# Reading a Nanobody Interface, One Mutant at a Time

The target is a carboxypeptidase regulatory-like domain-containing protein from Bacteroidales; the sequence shown may be one domain of it. The binder is a nanobody, which meets its target mainly through three loops, CDR1, CDR2 and CDR3. Structures and outcomes alike are computed here: a model's score for the predicted interface settles each verdict, and no assay has been run.

Target: MKTSKLFTAFLAILGFQTQSCTEVEEAPDEYGCPYTTFKTNGTVQDENGNKIKGAEVNVNINVIIEREDSTGATHNDTIGQFNKASVSDKKGNYEVAMRGDGYGKFYYEVITNKDGYEPDTIRKEVQSKDLEHLKEGTWGTILKNKIDIVLKKK

Starting nanobody, the first current lead: DVQLVESGGGLVQAGGSLGLSCAASGTIPSNSLVGWYRQAPGKQREMVATSLGGGNLNYADSAKGRFTISRDNAKNTVYLQMNSLKPEDTAVYYCNYLKFLTRTRGKDYWGQGTQVTVSS

The predicted pose of the binder on its target:
């Protein structure tokens, strides 16, 4: 990605249909508006498989689109940036959910910290087709990414 | 093709406020990316604020806390409220809509711009 700064796009229209939705509502109107939720979940364990409680899992998702300039040349831009954290429970489970977008490529950076352990960073680039799709109500889609984390003791 | 027309620019004293509007001739999808960019003389066009689907807002560091992007999808209109204006905010301000060509590619549509001039 040569130009990492970042103007970025999202598309609801497939060229023949357009839905107009109010941006101020979390819930859809009578006809609904498609929306996407990024859900990242998994477990935090040590190298022996022991579950780790209290690990802070910070999920950062950059949404990347290829943009054409006026000359027809293209470059990649980050069009959205979503960041949220959660803490692993006594079973080592974590879950981070945040409203996102269904278009673009998704660059995940998951950073996990726990006292006594080396920080862990996982980086993955995926597209919508590579994630599990779950329905959320009539017009919501959950893009689920399962990311299991193994921490190494200092 | 969507046409974008900006309005609301003008001359304002430092510390003042301006509201910009961008009217679109066609429907802009509610989950699309829209934004405001600016270009000062001798500089490259830079992002000021974007709204991705209305829920993911991004601001340039120079605009944070002073500028607010919003959109009214029923009116096909995008707004930029600019408060606490500084002389360095002087620029031509452009409305932008990115139309997706595929799930991973898009094409920008630009307005013709509106001049904002902030005097000392």
């Amino acid at each position: 990605m040569k130009t990492s700064k970042l103007f970025t796009a999202f598309l609801a229209i497939l060229g023949f249909q357009t839905q107009s939705c109010t941006e101020v509502e979390e819930a859809p109107d009578e006809y609904g508006c498609p929306y996407t939720t990024f859900k990242t979940n998994g477990t935090v364990q040590d190298e022996n498989g022991n579950k780790i409680k209290g690990a802070e899992v910070n999920v950062n998702i950059n949404v990347i689109i290829e943009r054409e300039d006026s000359t027809g040349a293209t470059h990649n831009d980050t069009i959205g940036q979503f960041n949220k954290a959660s803490v692993s429970d006594k079973k080592g489970n974590y879950e981070v959910a945040m409203r996102g977008d269904g278009y673009g490529k998704f660059y995940y950076e998951v950073i996990t910290n726990k006292d006594g352990y080396e920080p862990d960073t996982i980086r993955k680039e995926v597209q919508s087709k590579d994630l599990e799709h779950l329905k959320e109500g009539t017009w919501g889609t959950i893009l689920k990414n399962k990311i299991d984390i193994v921490l190494k003791k200092k | 093709d969507v046409q974008l027309v900006e309005s609301g620019g003008g001359l304002v004293q430092a510390g003042g406020s301006l509201g910009l509007s961008c009217a679109a001739s066609g429907t802009i999808p509610s989950n699309s990316l829209v934004g405001w960019y600016r270009q000062a003389p001798g500089k490259q066009r830079e992002m000021v604020a974007t709204s991705l689907g209305g829920g993911n807002l991004n601001y340039a560091d120079s605009a944070k806390g002073r500028f607010t992007i919003s959109r009214d999808n029923a009116k096909n209109t995008v707004y930029l409220q600019m408060n606490s204006l500084k002389p360095e905010d002087t620029a031509v301000y452009y409305c932008n809509y990115l139309k997706f060509l595929t799930r991973t590619r898009g094409k920008d549509y630009w307005g013709q711009g509106t001049q904002v001039t902030v005097s000392s």

Residues are numbered sequentially along each chain as shown, not by an antibody scheme.

The site combines an exposed strand edge, I65 to E68, with a patch around I79 and F82 and a loop from D101 to G104. Charge alternates along the edge: E66 and E68 are acidic, R67 is basic. In the starting model, CDR3 does most of the work. Its backbone pairs with E66, E68 and G104, N96 and D108 reach R67, and F100 rests on I65 and Y103. L33 of CDR1 and L52 of CDR2 cover I79.

## The CDR3 strand and its surroundings

Problem: G106 lies in CDR3, where its backbone hydrogen-bonds with the backbone of the target's E66 and E68. Characterise the effect of G106D on binding to the target.

Solution: Binding is predicted to suffer badly, and the model no longer places the mutant with confidence. Glycine has no side chain, so a likely reason is that aspartate brings both bulk and negative charge close to two acidic residues. The current lead keeps G106.

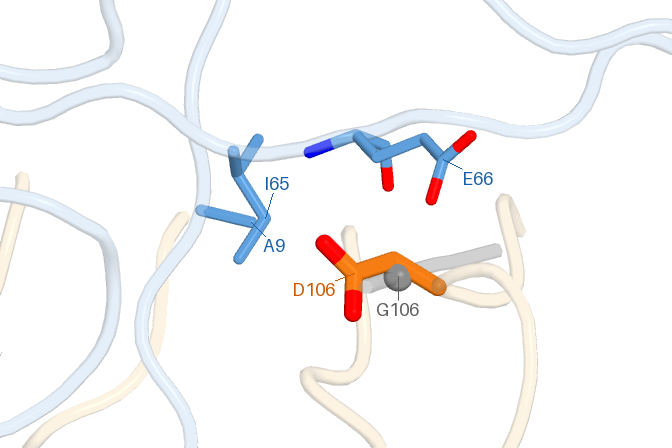
Close-up of G106D laid onto the earlier design's pose, near target residues A9, I65 and E66; the old side chain is gray, the new one orange and the target blue. These views use one predicted model apiece and draw its polar contacts as dashes; the text counts only contacts that most of the models share.

Problem: S30 in CDR1 sits against the target's C21, N58 in CDR2 only grazes I79, and L98 in CDR3 lies over R67. Identify the impact of S30W + N58Q + L98Q on the binding strength of this binder.

Solution: Binding strength is expected to fall sharply, with no reliable placement of the mutant. The swaps add a large aromatic ring at 30 and replace a greasy side chain with a polar one at 98, but three mutations arrive together and none can be singled out. The lead is unchanged.

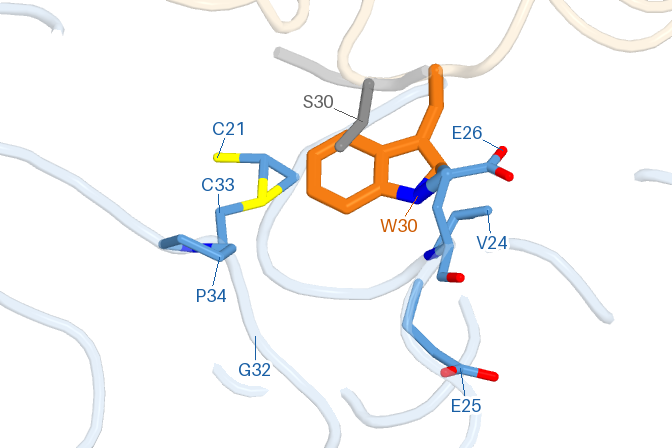
Close-up of S30W, with target residues including C21, G32, C33 and P34.

Problem: K99 is a CDR3 residue with no lasting contact to the target. I'd be much obliged if you could tell me whether K99M improves the affinity of this binder for the target.

Solution: No, predicted affinity is steady. M99 finds no lasting contact either, although the modelled pose moves somewhat. A side chain without a partner on the target probably has little say in binding. K99 stays.

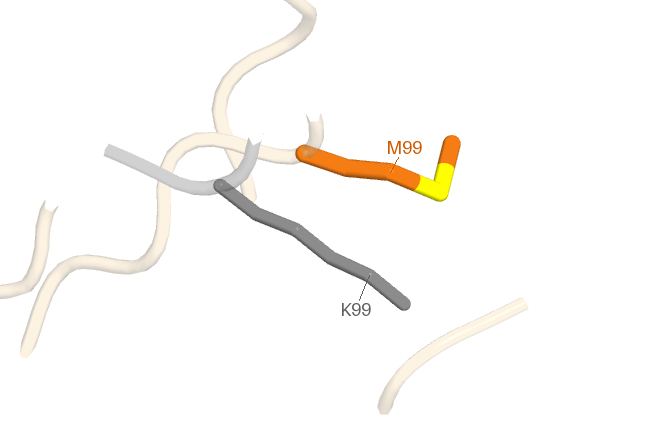
Close-up of K99M, where no target residue is close enough to be drawn.

Problem: G54 in CDR2 makes no steady contact, F100 in CDR3 rests on the target's I65 and Y103, and G106 pairs through its backbone with E66 and E68. Would one anticipate the G54L + F100V + G106R variant to bind the target less well than the current lead?

Solution: Yes, the mutant is predicted to bind much less well, and the model cannot settle on a pose. Valine lacks the aromatic ring that F100 offers to Y103, and arginine puts a long side chain where glycine has none. Either could contribute, but the trio does not separate them. The lead stands.

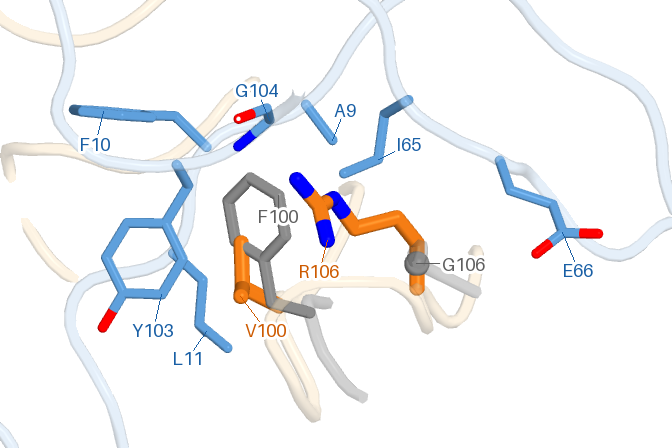
Close-up of F100V and G106R laid onto the earlier design's pose, with target residues including I65, E66, Y103 and G104.

Problem: L33 in CDR1 covers the target's I79, L98 in CDR3 lies over R67, and G106 holds its backbone bonds to E66 and E68. Characterise the effect of L33I + L98E + G106H on binding to the target.

Solution: Binding is predicted to suffer severely, again without a trustworthy pose. Glutamate at 98 might be expected to suit the basic R67, yet any such benefit does not rescue the mutant. Position 106 once more gains a side chain, a plausible but unproven cause in this company. Nothing is carried forward.

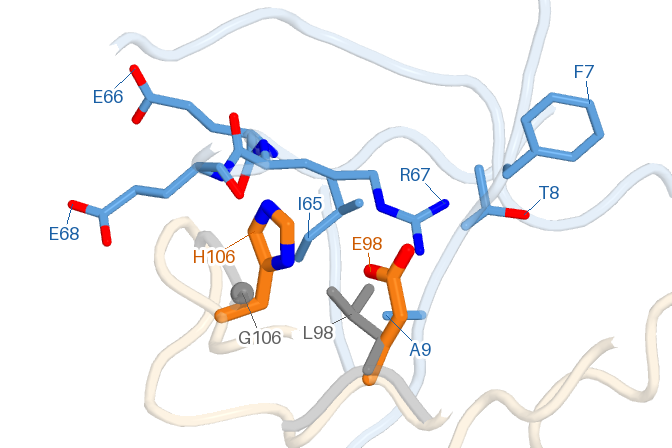
Close-up of L98E and G106H laid onto the earlier design's pose, with target residues including I65, E66, R67 and E68.

## The CDR1 loop

Problem: T27 belongs to CDR1 and has no steady contact with the target. Identify the impact of T27V on the binding strength of this binder.

Solution: Binding strength is predicted to be essentially unaffected. V27 also stays clear of the target, though the pose drifts. The two side chains are similar in size, and with no partner nearby the lost hydroxyl seems to cost nothing. T27 remains in the lead.

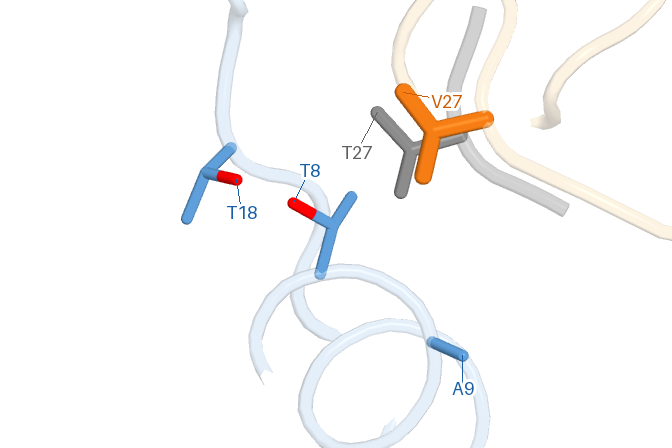
Close-up of T27V, with target residues T8, A9 and T18 drawn.

Problem: N31, also in CDR1, has no lasting contact with the target. I'd be much obliged if you could tell me whether N31D improves the affinity of this binder for the target.

Solution: Yes, affinity is predicted to improve. The pose shifts, and D31 now rests against the target's Y103. Asparagine and aspartate are nearly the same size, so the added negative charge is the main difference, but this one contact does not fully explain the gain. N31D is carried forward in the new current lead.

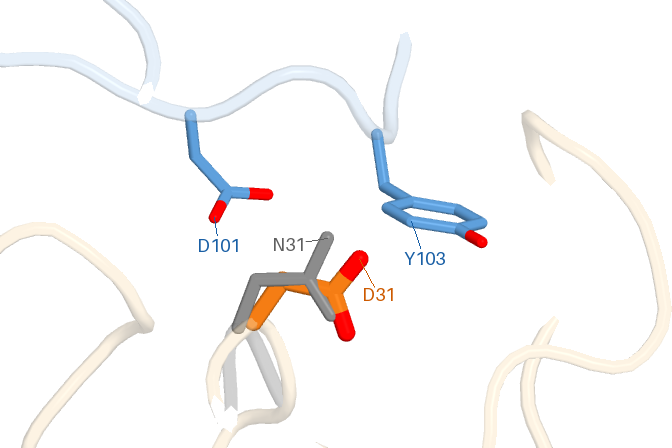
Close-up of N31D, the old binder laid onto the new pose, with target residues D101 and Y103.

Problem: L33 in CDR1 covers the target's I79, and G53 in CDR2 just reaches D101. T104 in CDR3 bonds backbone to backbone with E66 and lies against G104 and K105. Would one anticipate the L33F + G53H + T104P variant to bind the target less well than the current lead?

Solution: Yes, a steep loss of binding is predicted, and the pose is not dependable. Proline is rigid and lacks a backbone N–H, so it may disrupt the strand pairing at 104, but the other two mutations could share the blame. The lead keeps L33, G53 and T104.

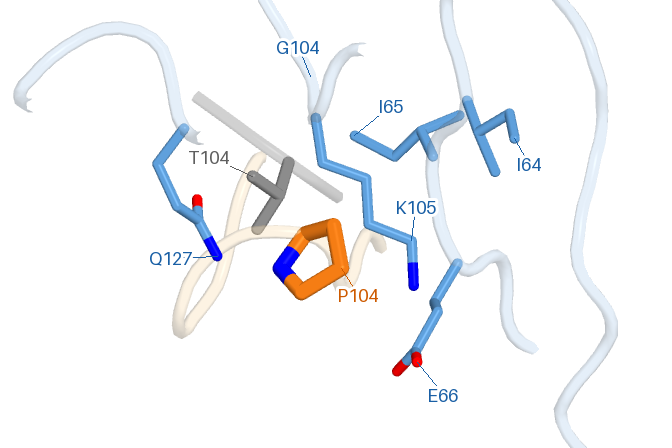
Close-up of T104P, with target residues including I65, E66, G104, K105 and Q127.

## The CDR2 loop

Problem: L57 in CDR2 has no steady contact of its own, but it sits beside N56, whose side chain hydrogen-bonds to the backbone of the target's Q81 and rests on F82. Characterise the effect of L57P on binding to the target.

Solution: Binding is predicted to suffer. P57 gains only a glancing contact with E23, while N56 loses both its bond to Q81 and its place on F82. Proline's rigid ring probably alters the loop around it. L57 stays.

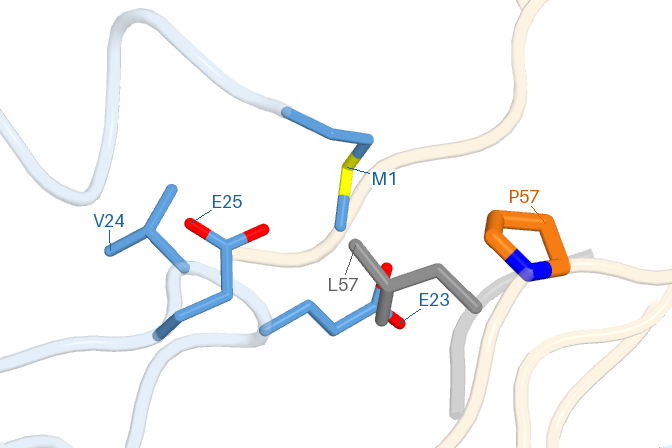
Close-up of L57P, with target residues M1, E23, V24 and E25.

Problem: N56 itself now changes, with its side-chain bond to the backbone of Q81 and its contact with F82 at stake. Identify the impact of N56R on the binding strength of this binder.

Solution: Binding strength is predicted to increase. R56 stays on F82, bonds to the backbone of I79 instead of Q81, and forms a salt bridge with D101. The pose shifts too: D31 gains a hydrogen bond to Y103, while L52 and F100 lose contact with I79. The likeliest reason is the long, positively charged side chain meeting an acidic partner. N56R joins N31D in the new current lead.

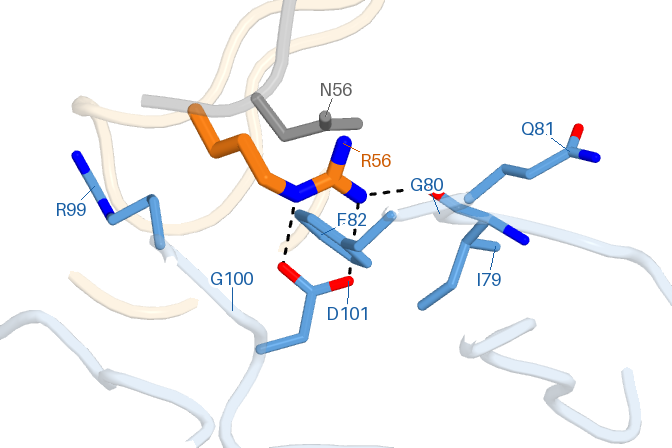
Close-up of N56R, with target residues including I79, Q81, F82 and D101.

Problem: R56 holds D101, F82 and the backbone of I79; R105 in CDR3 lies against E66; G106 keeps its backbone bonds to E66 and E68. I'd be much obliged if you could tell me whether R56S + R105H + G106N improves the affinity of this binder for the target.

Solution: No, affinity is predicted to drop steeply, and the model offers no firm pose. Serine is too short and uncharged to replace arginine's salt bridge, and 106 again acquires a side chain. The contacts cannot apportion the loss. The lead is unchanged.

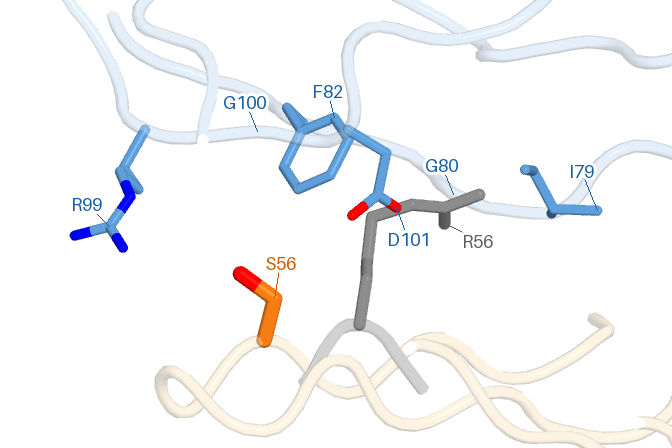
Close-up of R56S, with target residues including I79, F82 and D101.

## CDR2 and CDR3 side by side

Problem: R56 makes the contacts just described. R103 in CDR3 bonds through its side chain to the backbone of G102, lies on Y103 and pairs backbone to backbone with G104; K107 only brushes E68. Would one anticipate the R56N + R103P + K107L variant to bind the target less well than the current lead?

Solution: Yes, the mutant is predicted to bind less well. N56 still touches F82 and hydrogen-bonds to D101, but the salt bridge is gone. P103 retains only the backbone pairing with G104, and L107 settles against E68. Losing the charge at 56 is a reasonable suspect, though not an isolated one. None of the three is kept.

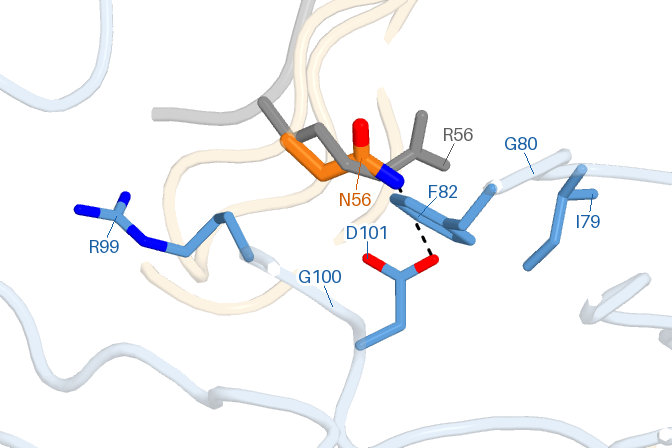
Close-up of R56N, with target residues including I79, F82 and D101.

Problem: R103P now stands alone, putting at risk the side-chain bond to the backbone of G102, the contact with Y103 and the backbone pairing with G104. Characterise the effect of R103P on binding to the target.

Solution: Binding is predicted to be about the same. P103 gives up the first two contacts but keeps the pairing with G104, which may be what matters most here. The drop in the previous mutant therefore more likely involves R56N, K107L or the combination. The lead retains R103.

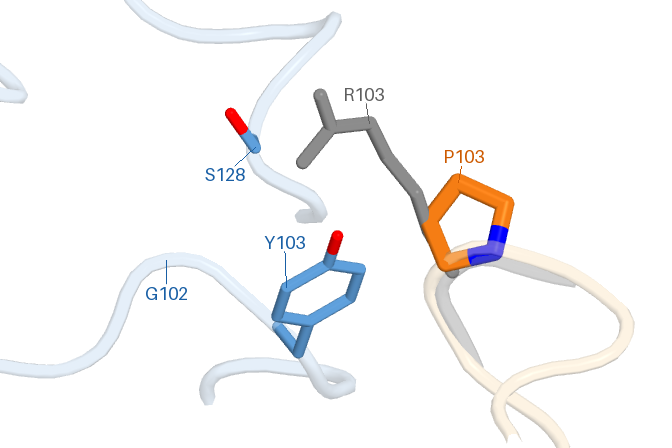
Close-up of R103P, with target residues G102, Y103 and S128.

Problem: L57 in the current lead lies against the target's E23, next door to R56. Identify the impact of L57D on the binding strength of this binder.

Solution: Binding strength is predicted to decrease greatly. D57 loses E23, and R56 loses both its salt bridge with D101 and its bond to the backbone of I79. A negative charge is a poor match for acidic E23, which may help push the loop out of place. L57 stays.

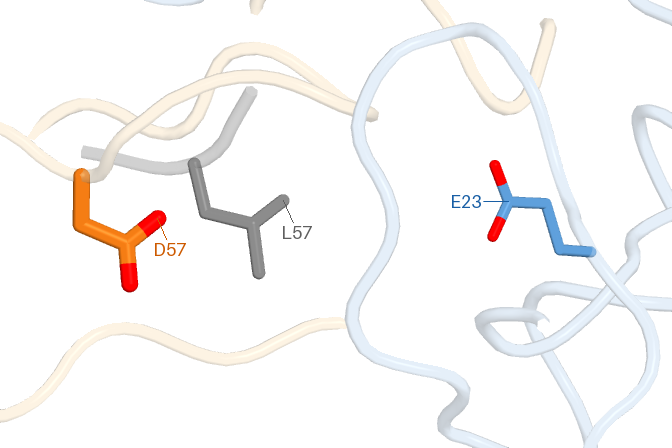
Close-up of L57D, with target residue E23.

Problem: P29 in CDR1 has no steady contact. T104 pairs by backbone with E66 and lies against G104, K105 and Q127, while R105 rests on E66. I'd be much obliged if you could tell me whether P29E + T104V + R105K improves the affinity of this binder for the target.

Solution: Yes, affinity is predicted to improve. E29 still touches nothing steadily, and V104 keeps all of T104's contacts. K105 stays on E66, reaches E68 as well and forms a salt bridge with it, while D108 gains contact with R67. Lysine's positive charge suits this acidic edge, but the trio shares the credit. All three mutations are carried forward.

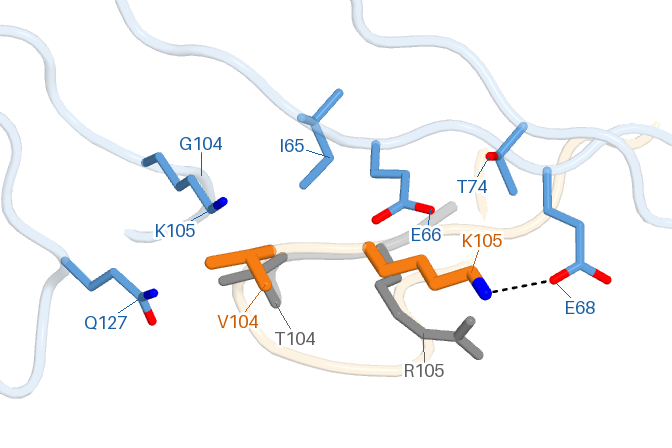
Close-up of T104V and R105K, with target residues including E66, E68, K105 and Q127.

## The finished interface

The last lead is the best design overall, and its predicted binding is far better than the start's. It carries P29E, N31D, N56R, T104V and R105K.

Final nanobody: DVQLVESGGGLVQAGGSLGLSCAASGTIESDSLVGWYRQAPGKQREMVATSLGGGRLNYADSAKGRFTISRDNAKNTVYLQMNSLKPEDTAVYYCNYLKFLTRVKGKDYWGQGTQVTVSS

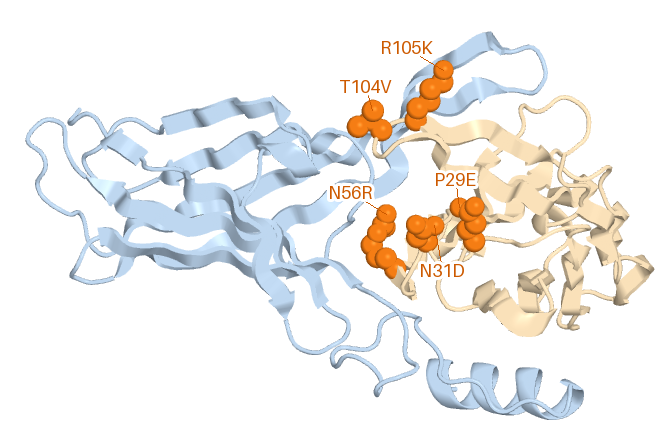
The whole final complex, with the target pale blue, the binder pale orange and the side chains that differ from the start shown as orange spheres.

## What this target wants from a binder

The predictions favor a CDR3 that pairs by backbone with the target's E66, E68 and G104. Position 106 should stay glycine: G106D alone is predicted to be very harmful, and arginine, histidine and asparagine appear only in mutants that fare just as badly. Position 105 calls for a positive charge facing E66 and E68, with lysine favored only as part of a trio. At 104, threonine and valine both keep the pairing; proline is best avoided, though it was never tried alone.

In CDR2, position 56 wants a long, positively charged side chain for D101 that can also cover F82. Its neighbor 57 should stay leucine, since proline and aspartate each weaken predicted binding on their own. In CDR1, aspartate at 31 is favored beside Y103.

Leucine at 33 and 98 and phenylalanine at 100 are sensible to keep, but their replacements were tested only in company. N96 and D108, which hold R67, were never changed. Positions 27, 99 and 103 tolerate the single changes tried, so they offer freedom rather than gains.